# Mutations in an antibody Fv against a HigA family antidote protein

A helical glutamate, set among hydrophobic side chains, marked the site on this target, an addiction module antidote protein of the HigA family from Mycobacteriales. All structures and binding changes described here were computed, and none was measured.

Target sequence: MADFAPTHPGEILMTEFLEPMGITQYRIAKAIDVPARRINEIVHGKRAITADTALRLSRALGLTDMFFVNMQAHYDAEIAREKLATELGAIERIA

Starting Fv: VH: QITLKESGPTLVKPTQTLTLTCTFSGFSLSTDEFGASWIRQPPGKALEWLASITYSDRKYNNPSLKSRLTVTKDTSKNQVVLTMTNMDPVDTATYYCARPGFLPEDGKLRAVWGQGTLVTVSS VL: DIQMTQSPSSLSTSVGDRVTITCRASQGIDFTLAWYQQKPGKAPKLLIFAASSLASGVASRFSGSGSGTDFTFTISSLQPEDVATYFCQQRSSGARTFGQGTKLEIK

Computed backbone of the complex, before any changes:
């Protein structure tokens, strides 16, 4: 059993960008033209960062377009790995 | 400006429980979400992360110590509290609390660490 | 748990020299890496966050780069006041793991 659950990209958005840069959830939501409720749900881990929102966030924060897209994909894969450990362990390589 | 200050005992006997409090100032904690980390440093040695609590109250403990550590926060008191059980002389260190902060005076962000408190574990 | 391996453990060089310190993560951490400077008897000071962003009040001679697992911290021209111990820190998983530190001295 892993010691920590995978970190949601919304937590990374908050701890590594919004908090250190002094950007409020309202300010980033307004800057990327999305409802503030969406940003709030993302930073609390209740909503995935869709490609649409990921591109908007990356542009506003001066990051490569794929930054949050890739982070969300990595998170989704880690969640799936935990859920599918037995099933994945039973799969035999065929290539 | 945001400041953090560690408080608690500076001398603890082996097997006792250490409780340290990190108090935040210069920030409205009743209206803002915040997180903090506890870090220690034995004299002359590397920094060791102990535990974190996030803005959303998620908690993370160093796996090598996790059964000994509890971290909580009280937004009404602007405090984060670390409890560490079964102290041993090897736990003698300076204990810090820290978070990223915002320095409104010049409008630039900087991390905020407390000044640290030396905790000595000795018979 | 993500381990951070910092290299070198100590470094002695001259004023004006370019200094390079590296940090390797045991698994990918994207850009969630910070660099700190610590002088004796003081709390660490944040220099770099998000791998390459300068913190408040940090001189432009300090820089950081990298992503994924391999990260580099650079001082473009060493100054006498830069004598310190430097730490990297990952911030990707809920843990905030530090490297073991690099002690920087002037010859």
């Amino acid at each position: 059993m892993a010691d920590f659950a995978p970190t949601h990209p919304g937590e990374i958005l908050m701890t590594e960008f919004l908090e250190p840069m002094g950007i409020t959830q309202y300010r980033i939501a307004k800057a990327i033209d999305v409802p503030a409720r969406r940003i709030n749900e993302i930073v609390h881990g209740k909503r995935a960062i869709t490609a649409d929102t990921a591109l908007r966030l990356s542009r506003a924060l001066g990051l490569t377009d794929m930054f949050f897209v890739n982070m969300q994909a990595h998170y989704d894969a880690e969640i799936a790995r935990e859920k599918l450990a037995t099933e994945l362990g039973a799969i035999e390589r065929i290539a | 400006q945001i400041t953090l200050k560690e408080s608690g005992p500076t001398l603890v006997k082996p097997t006792q429980t250490l409780t340290l409090t990190c108090t935040f100032s210069g920030f409205s904690l009743s209206t803002d979400e915040f997180g903090a980390s506890w870090i220690r440093q034995p004299p002359g040695k590397a920094l060791e992360w102990l535990a974190s609590i996030t803005y959303s109250d998620r908690k993370y403990n160093n796996p090598s110590l996790k059964s000994r550590l509890t971290v909580t926060k009280d937004t009404s008191k602007n405090q984060v509290v670390l409890t560490m059980t079964n102290m041993d002389p090897v736990d003698t260190a300076t204990y810090y609390c820290a978070r990223p902060g915002f320095l409104p005076e010049d409008g630039k962000l900087r991390a905020v660490w407390g000044q640290g408190t030396l905790v000595t574990v000795s018979s | 748990d993500i381990q951070m391996t910092q290299s070198p453990s100590s470094l002695s060089t001259s004023v004006g020299d370019r200094v390079t310190i590296t940090c390797r993560a045991s698994q990918g951490i994207d850009f969630t890496l910070a660099w700190y400077q610590q002088k004796p008897g003081k709390a660490p000071k944040l220099l770099i966050f998000a791998a390459s962003s300068l913190a408040s009040g940090v001189a432009s001679r300090f820089s950081g780069s990298g992503s994924g697992t391999d990260f580099t911290f650079t001082i473009s021209s060493l100054q006498p006041e830069d004598v310190a111990t430097y730490f990297c820190q990952q911030r990707s998983s809920g843990a905030r793991t530090f490297g073991q530190g690099t002690k920087l001295e002037i010859k």

Numbering is sequential along each chain and follows no antibody scheme. Binder residues carry VH or VL, and residues without a chain label belong to the target. In the starting complex, that glutamate, E16, formed a salt bridge with VL R91. Each step made one mutation in the baseline, the best design up to that point, and was compared with it.

## VH Y to L at position 55

VH Y55, in CDR-H2, lay against E11, M14, T15 and V43 and hydrogen bonded to the V43 backbone. With leucine there, computed binding went down sharply. The variant could not be placed reliably on the target and was dropped. Leucine lacks both the ring and the hydroxyl, so an anchor was probably lost.

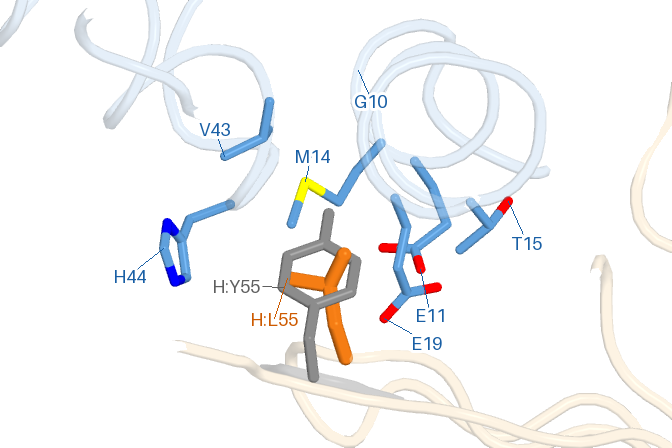
VH Y to L at position 55, with the old side chain gray, the new one orange, and target residues including E11, M14, T15 and V43 blue. In every panel, a dashed line is a polar contact in that particular model; the description keeps to bonds found in a majority of the models.

## VH Y to I at position 55

Isoleucine next replaced the same tyrosine beside E11, M14, T15 and V43. It scored far below the baseline, so tyrosine stayed. Again no dependable pose emerged, suggesting that hydrophobic character alone was insufficient here.

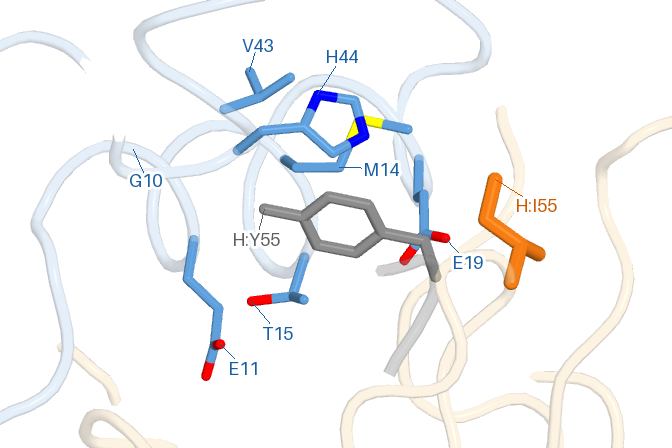
VH Y to I at position 55, overlaid on the earlier pose near E11, M14, T15 and V43.

## VL F to I at position 31

In CDR-L1, VL F31 rested against F67 before its change to isoleucine. Predicted affinity increased greatly, and the mutation was kept. VL I31 touched both F17 and F67, although VL A95 lost its packing against F4. The compact, branched side chain may have fitted the target's aromatic pair better than another ring did.

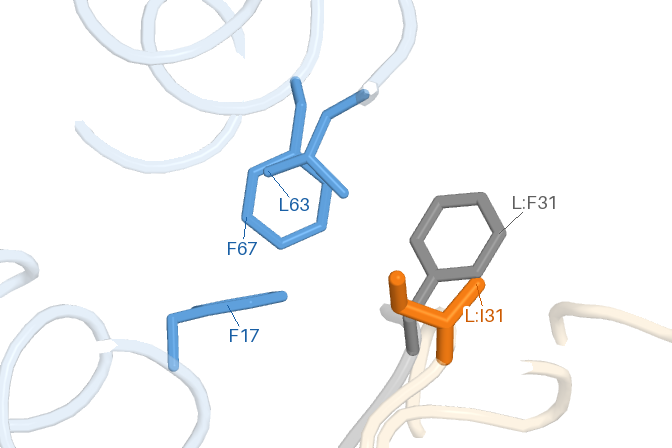
VL F to I at position 31, with F17, L63 and F67.

## VH L to I at position 109

VH L109, in CDR-H3, only grazed E19, P20, M21 and G22. Its isoleucine variant ranked about level with the baseline and was not retained. VH I109 settled against G22, but contact with a glycine probably buried little surface.

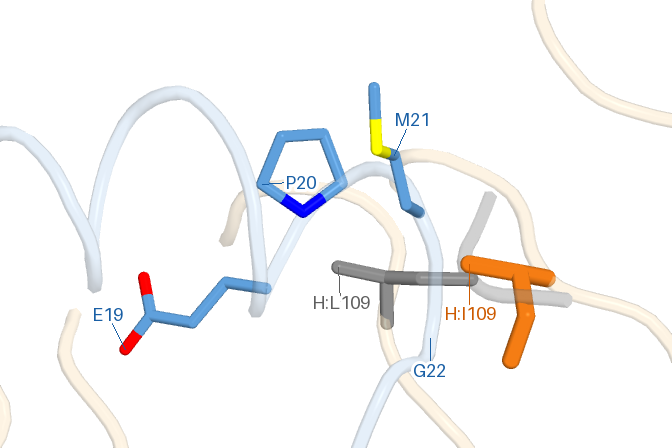
VH L to I at position 109, beside E19, P20, M21 and G22.

## VL S to F at position 53

Phenylalanine replaced VL S53, a CDR-L2 residue that scarcely reached M21. Computed binding went up, making this the new baseline. The ring packed against M21 and L63, probably covering hydrophobic surface for which serine was too small and polar.

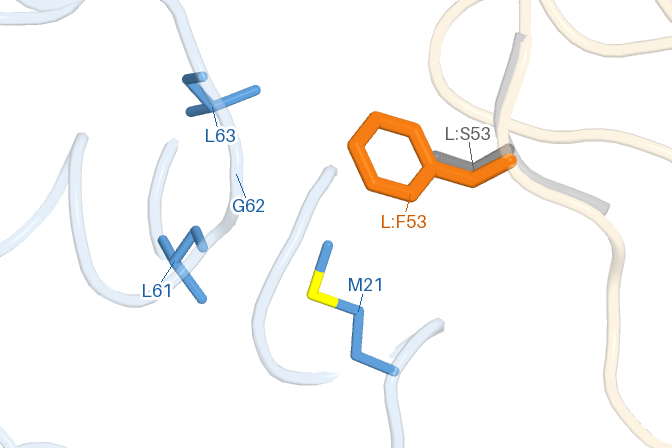
VL S to F at position 53, with M21, L61, G62 and L63.

## VH L to M at position 109

VH L109 had no consistent target contact in this baseline when it was changed to methionine. Predicted affinity was essentially unchanged, and leucine remained. Like isoleucine, methionine reached G22, a contact that again seemed to add little.

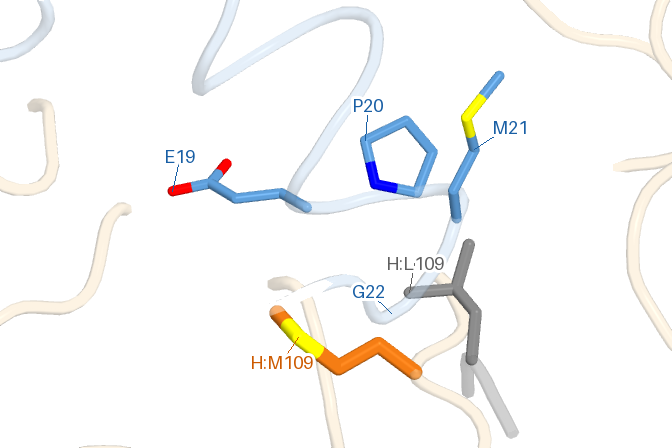
VH L to M at position 109, beside E19, P20, M21 and G22.

## VL T to L at position 32

VL T32, in CDR-L1, just brushed E16. The leucine variant scored above the baseline and was carried forward. VL L32 packed against I12 and E16. Its longer, nonpolar side chain plausibly filled space between the target's isoleucine and the carbon stem of the glutamate.

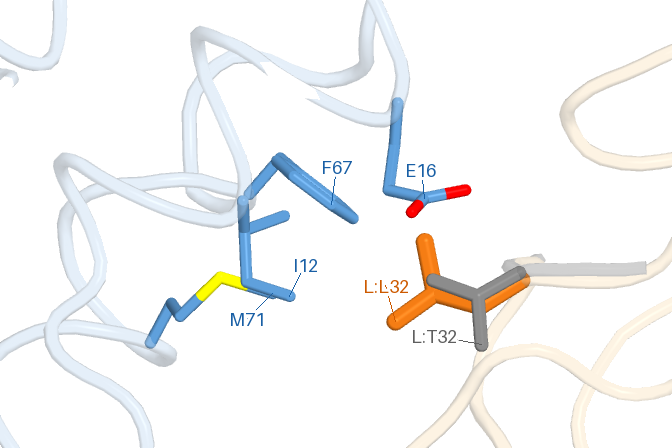
VL T to L at position 32, with I12, E16, F67 and M71.

## VH P to N at position 104

Asparagine took the place of VH P104, a CDR-H3 residue without lasting target contact. Computed binding held steady, and proline stayed. Asparagine found no regular partner either, and any added loop flexibility apparently mattered little.

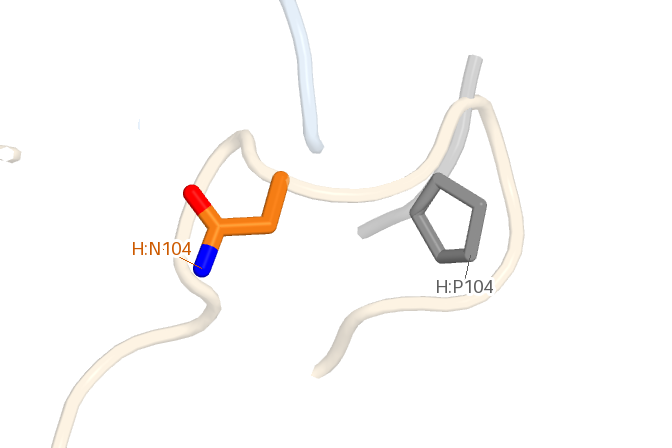
VH P to N at position 104, with the old binder overlaid on the new pose and no target residue near enough to draw.

## VH E to R at position 33

VH E33, in CDR-H1, hydrogen bonded to H44, and arginine reversed the charge at this position. The variant ranked about the same and was set aside. VH R33 made no stable target contact, which suggested that the hydrogen bond had been worth little, perhaps because water could replace it.

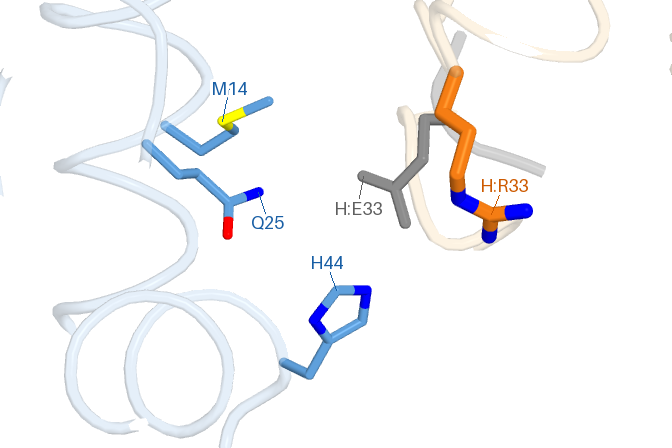
VH E to R at position 33, with M14, Q25 and H44.

## VL L to F at position 32

VL L32, lying against I12 and E16, was enlarged to phenylalanine. Predicted affinity hardly moved, so leucine was retained. The ring kept those partners and added F17, F67 and M71, while VH R58 gained a salt bridge with E11. These extra contacts did not explain the flat result.

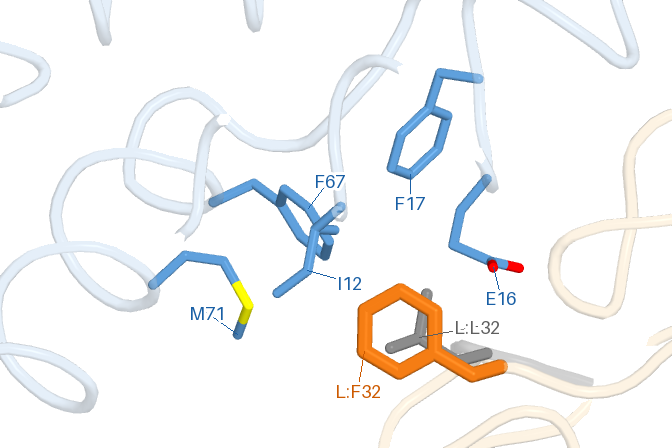
VL L to F at position 32, among I12, E16, F17, F67 and M71.

## VH Y to K at position 55

This step put lysine in place of VH Y55, which still contacted E11, M14, T15 and V43 and bonded to the V43 backbone. The variant ranked far worse and was discarded.

The pose shifted, with VH K55 and VH R99 forming salt bridges to E19. VH Y60 lost its packing and hydrogen bond with E11 and bonded to the A5 backbone, which VH R58 released. VH W49 gained contact with F4. The new charge pairs apparently could not replace the tyrosine's ring and hydroxyl, consistent with the leucine and isoleucine results.

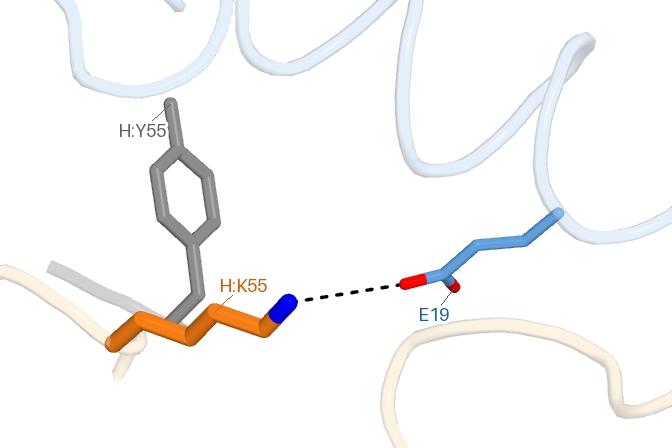
VH Y to K at position 55 near E19, with the old binder overlaid on the new pose.

## VL A to F at position 95

VL A95, in CDR-L3, made only glancing contact with F4. With phenylalanine there, the design scored level with the baseline and was not adopted. The ring packed against F4, VH R58 formed a salt bridge with E11, and VH Y60 and the VL S93 backbone hydrogen bonded to T7. VL D1 no longer sat near the like-charged D3, but VH P63 lost contact with D3 and F4. Gains and losses may have cancelled.

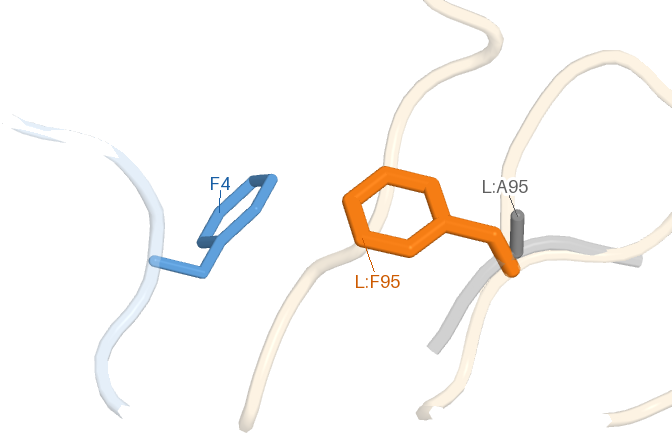
VL A to F at position 95, next to F4.

## VL L to I at position 32

VL L32, in contact with I12 and E16, was exchanged for its isomer isoleucine. Computed binding stayed about the same, leaving the baseline in place. VL I32 kept E16 and traded I12 for F17. Together with the phenylalanine result, this suggested that several sizeable hydrophobic shapes served equally well.

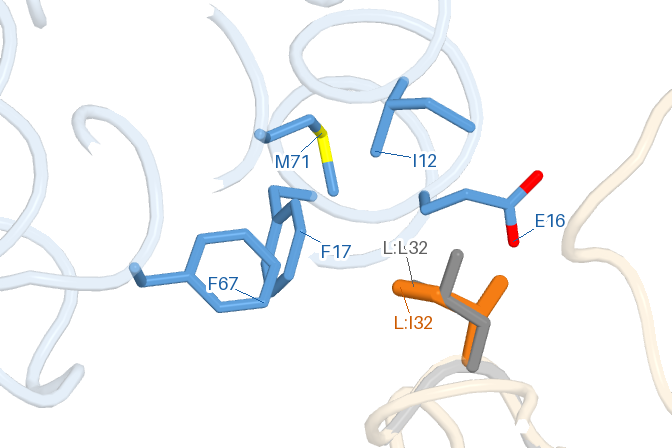
VL L to I at position 32, among I12, E16, F17, F67 and M71.

## VL F to K at position 49

The framework residue VL F49 covered P20 and M21. On mutation to lysine, predicted affinity decreased steeply, and phenylalanine stayed. VL K49 touched P20 and hydrogen bonded to the E16 backbone but no longer packed against M21. Elsewhere, VH P100 lost E19 and VL I31 lost F17, while the VL D1 backbone gained a hydrogen bond to D3. Placing a charge on this nonpolar patch probably cost more than the new bonds returned.

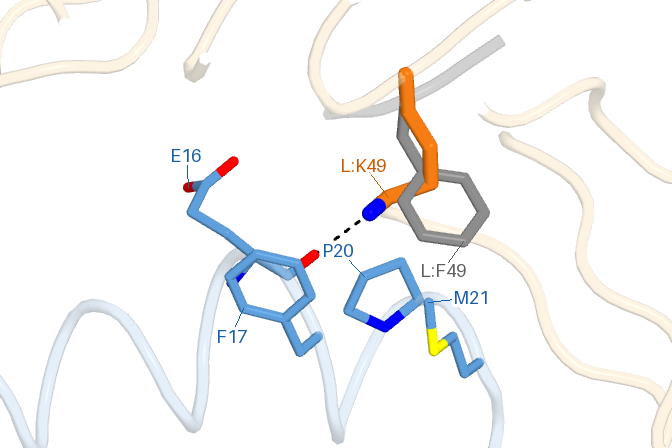
VL F to K at position 49, with E16, F17, P20 and M21.

## VL S to K at position 93

Lysine replaced VL S93 in CDR-L3, where serine skimmed F4 and T7. The variant ranked neither better nor worse and was not kept. Lysine touched the same residues just as lightly, so its charge probably remained in solvent.

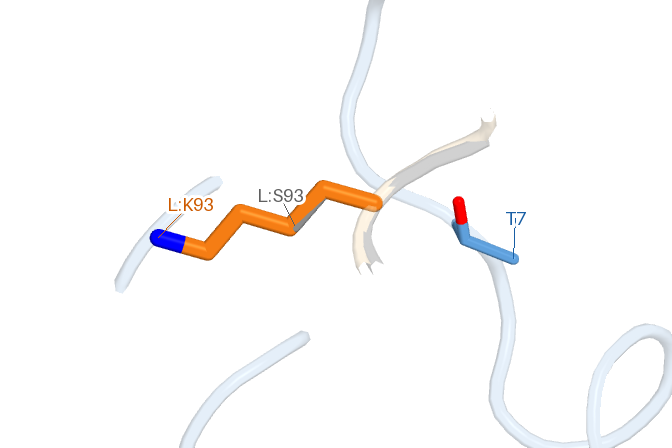
VL S to K at position 93, next to T7.

## VH E to T at position 105

VH E105, in CDR-H3, had no persistent target partner before its change to threonine. Predicted affinity was much the same, and glutamate remained. Threonine also made no steady contact. VH P100 lost its packing against E19, apparently at little cost.

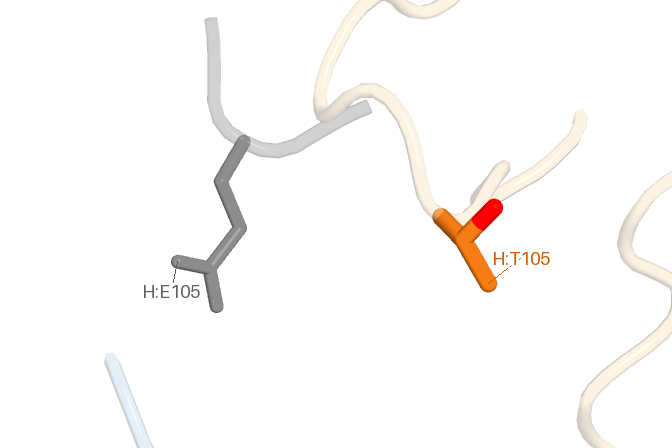
VH E to T at position 105, with the old binder overlaid on the new pose and no target residue near enough to draw.

## The final design and what the predictions favored

The best design combined three VL mutations: F to I at position 31, T to L at position 32 and S to F at position 53. It ranked far better than the start, and its interface was modelled with confidence.

Final Fv: VH: QITLKESGPTLVKPTQTLTLTCTFSGFSLSTDEFGASWIRQPPGKALEWLASITYSDRKYNNPSLKSRLTVTKDTSKNQVVLTMTNMDPVDTATYYCARPGFLPEDGKLRAVWGQGTLVTVSS VL: DIQMTQSPSSLSTSVGDRVTITCRASQGIDILLAWYQQKPGKAPKLLIFAASFLASGVASRFSGSGSGTDFTFTISSLQPEDVATYFCQQRSSGARTFGQGTKLEIK

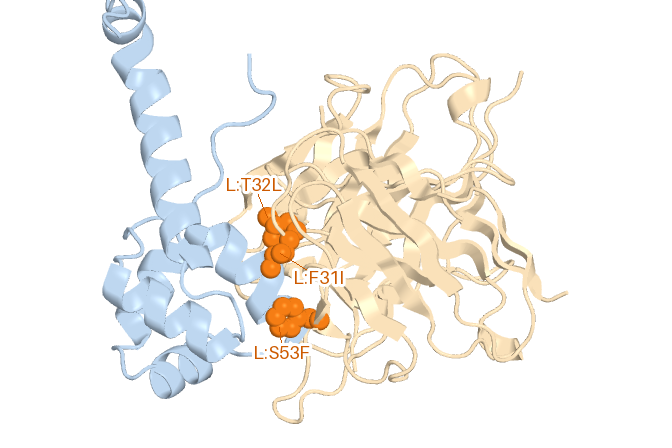
The whole final complex, with the target pale blue, the binder pale orange and side chains that differ from the start as orange spheres.

The predictions favored tyrosine at VH 55, packed against E11, M14, T15 and V43 and bonded to the V43 backbone. In VL they favored hydrophobic coverage: phenylalanines at 49 and 53 over P20, M21 and L63, isoleucine at 31 against F17 and F67, and leucine, isoleucine or phenylalanine at 32 beside E16. In the final model, VL R91 and VL R96 formed salt bridges with E16, and VH Y60 hydrogen bonded to E11, although no step tested these positions.

The mutations tried at VH 33, 104, 105 and 109 and at VL 93 and 95 made little difference. The choices to avoid, as predicted, were aliphatic residues or lysine at VH 55, lysine at VL 49, phenylalanine at VL 31, and small polar side chains at VL 32 and 53.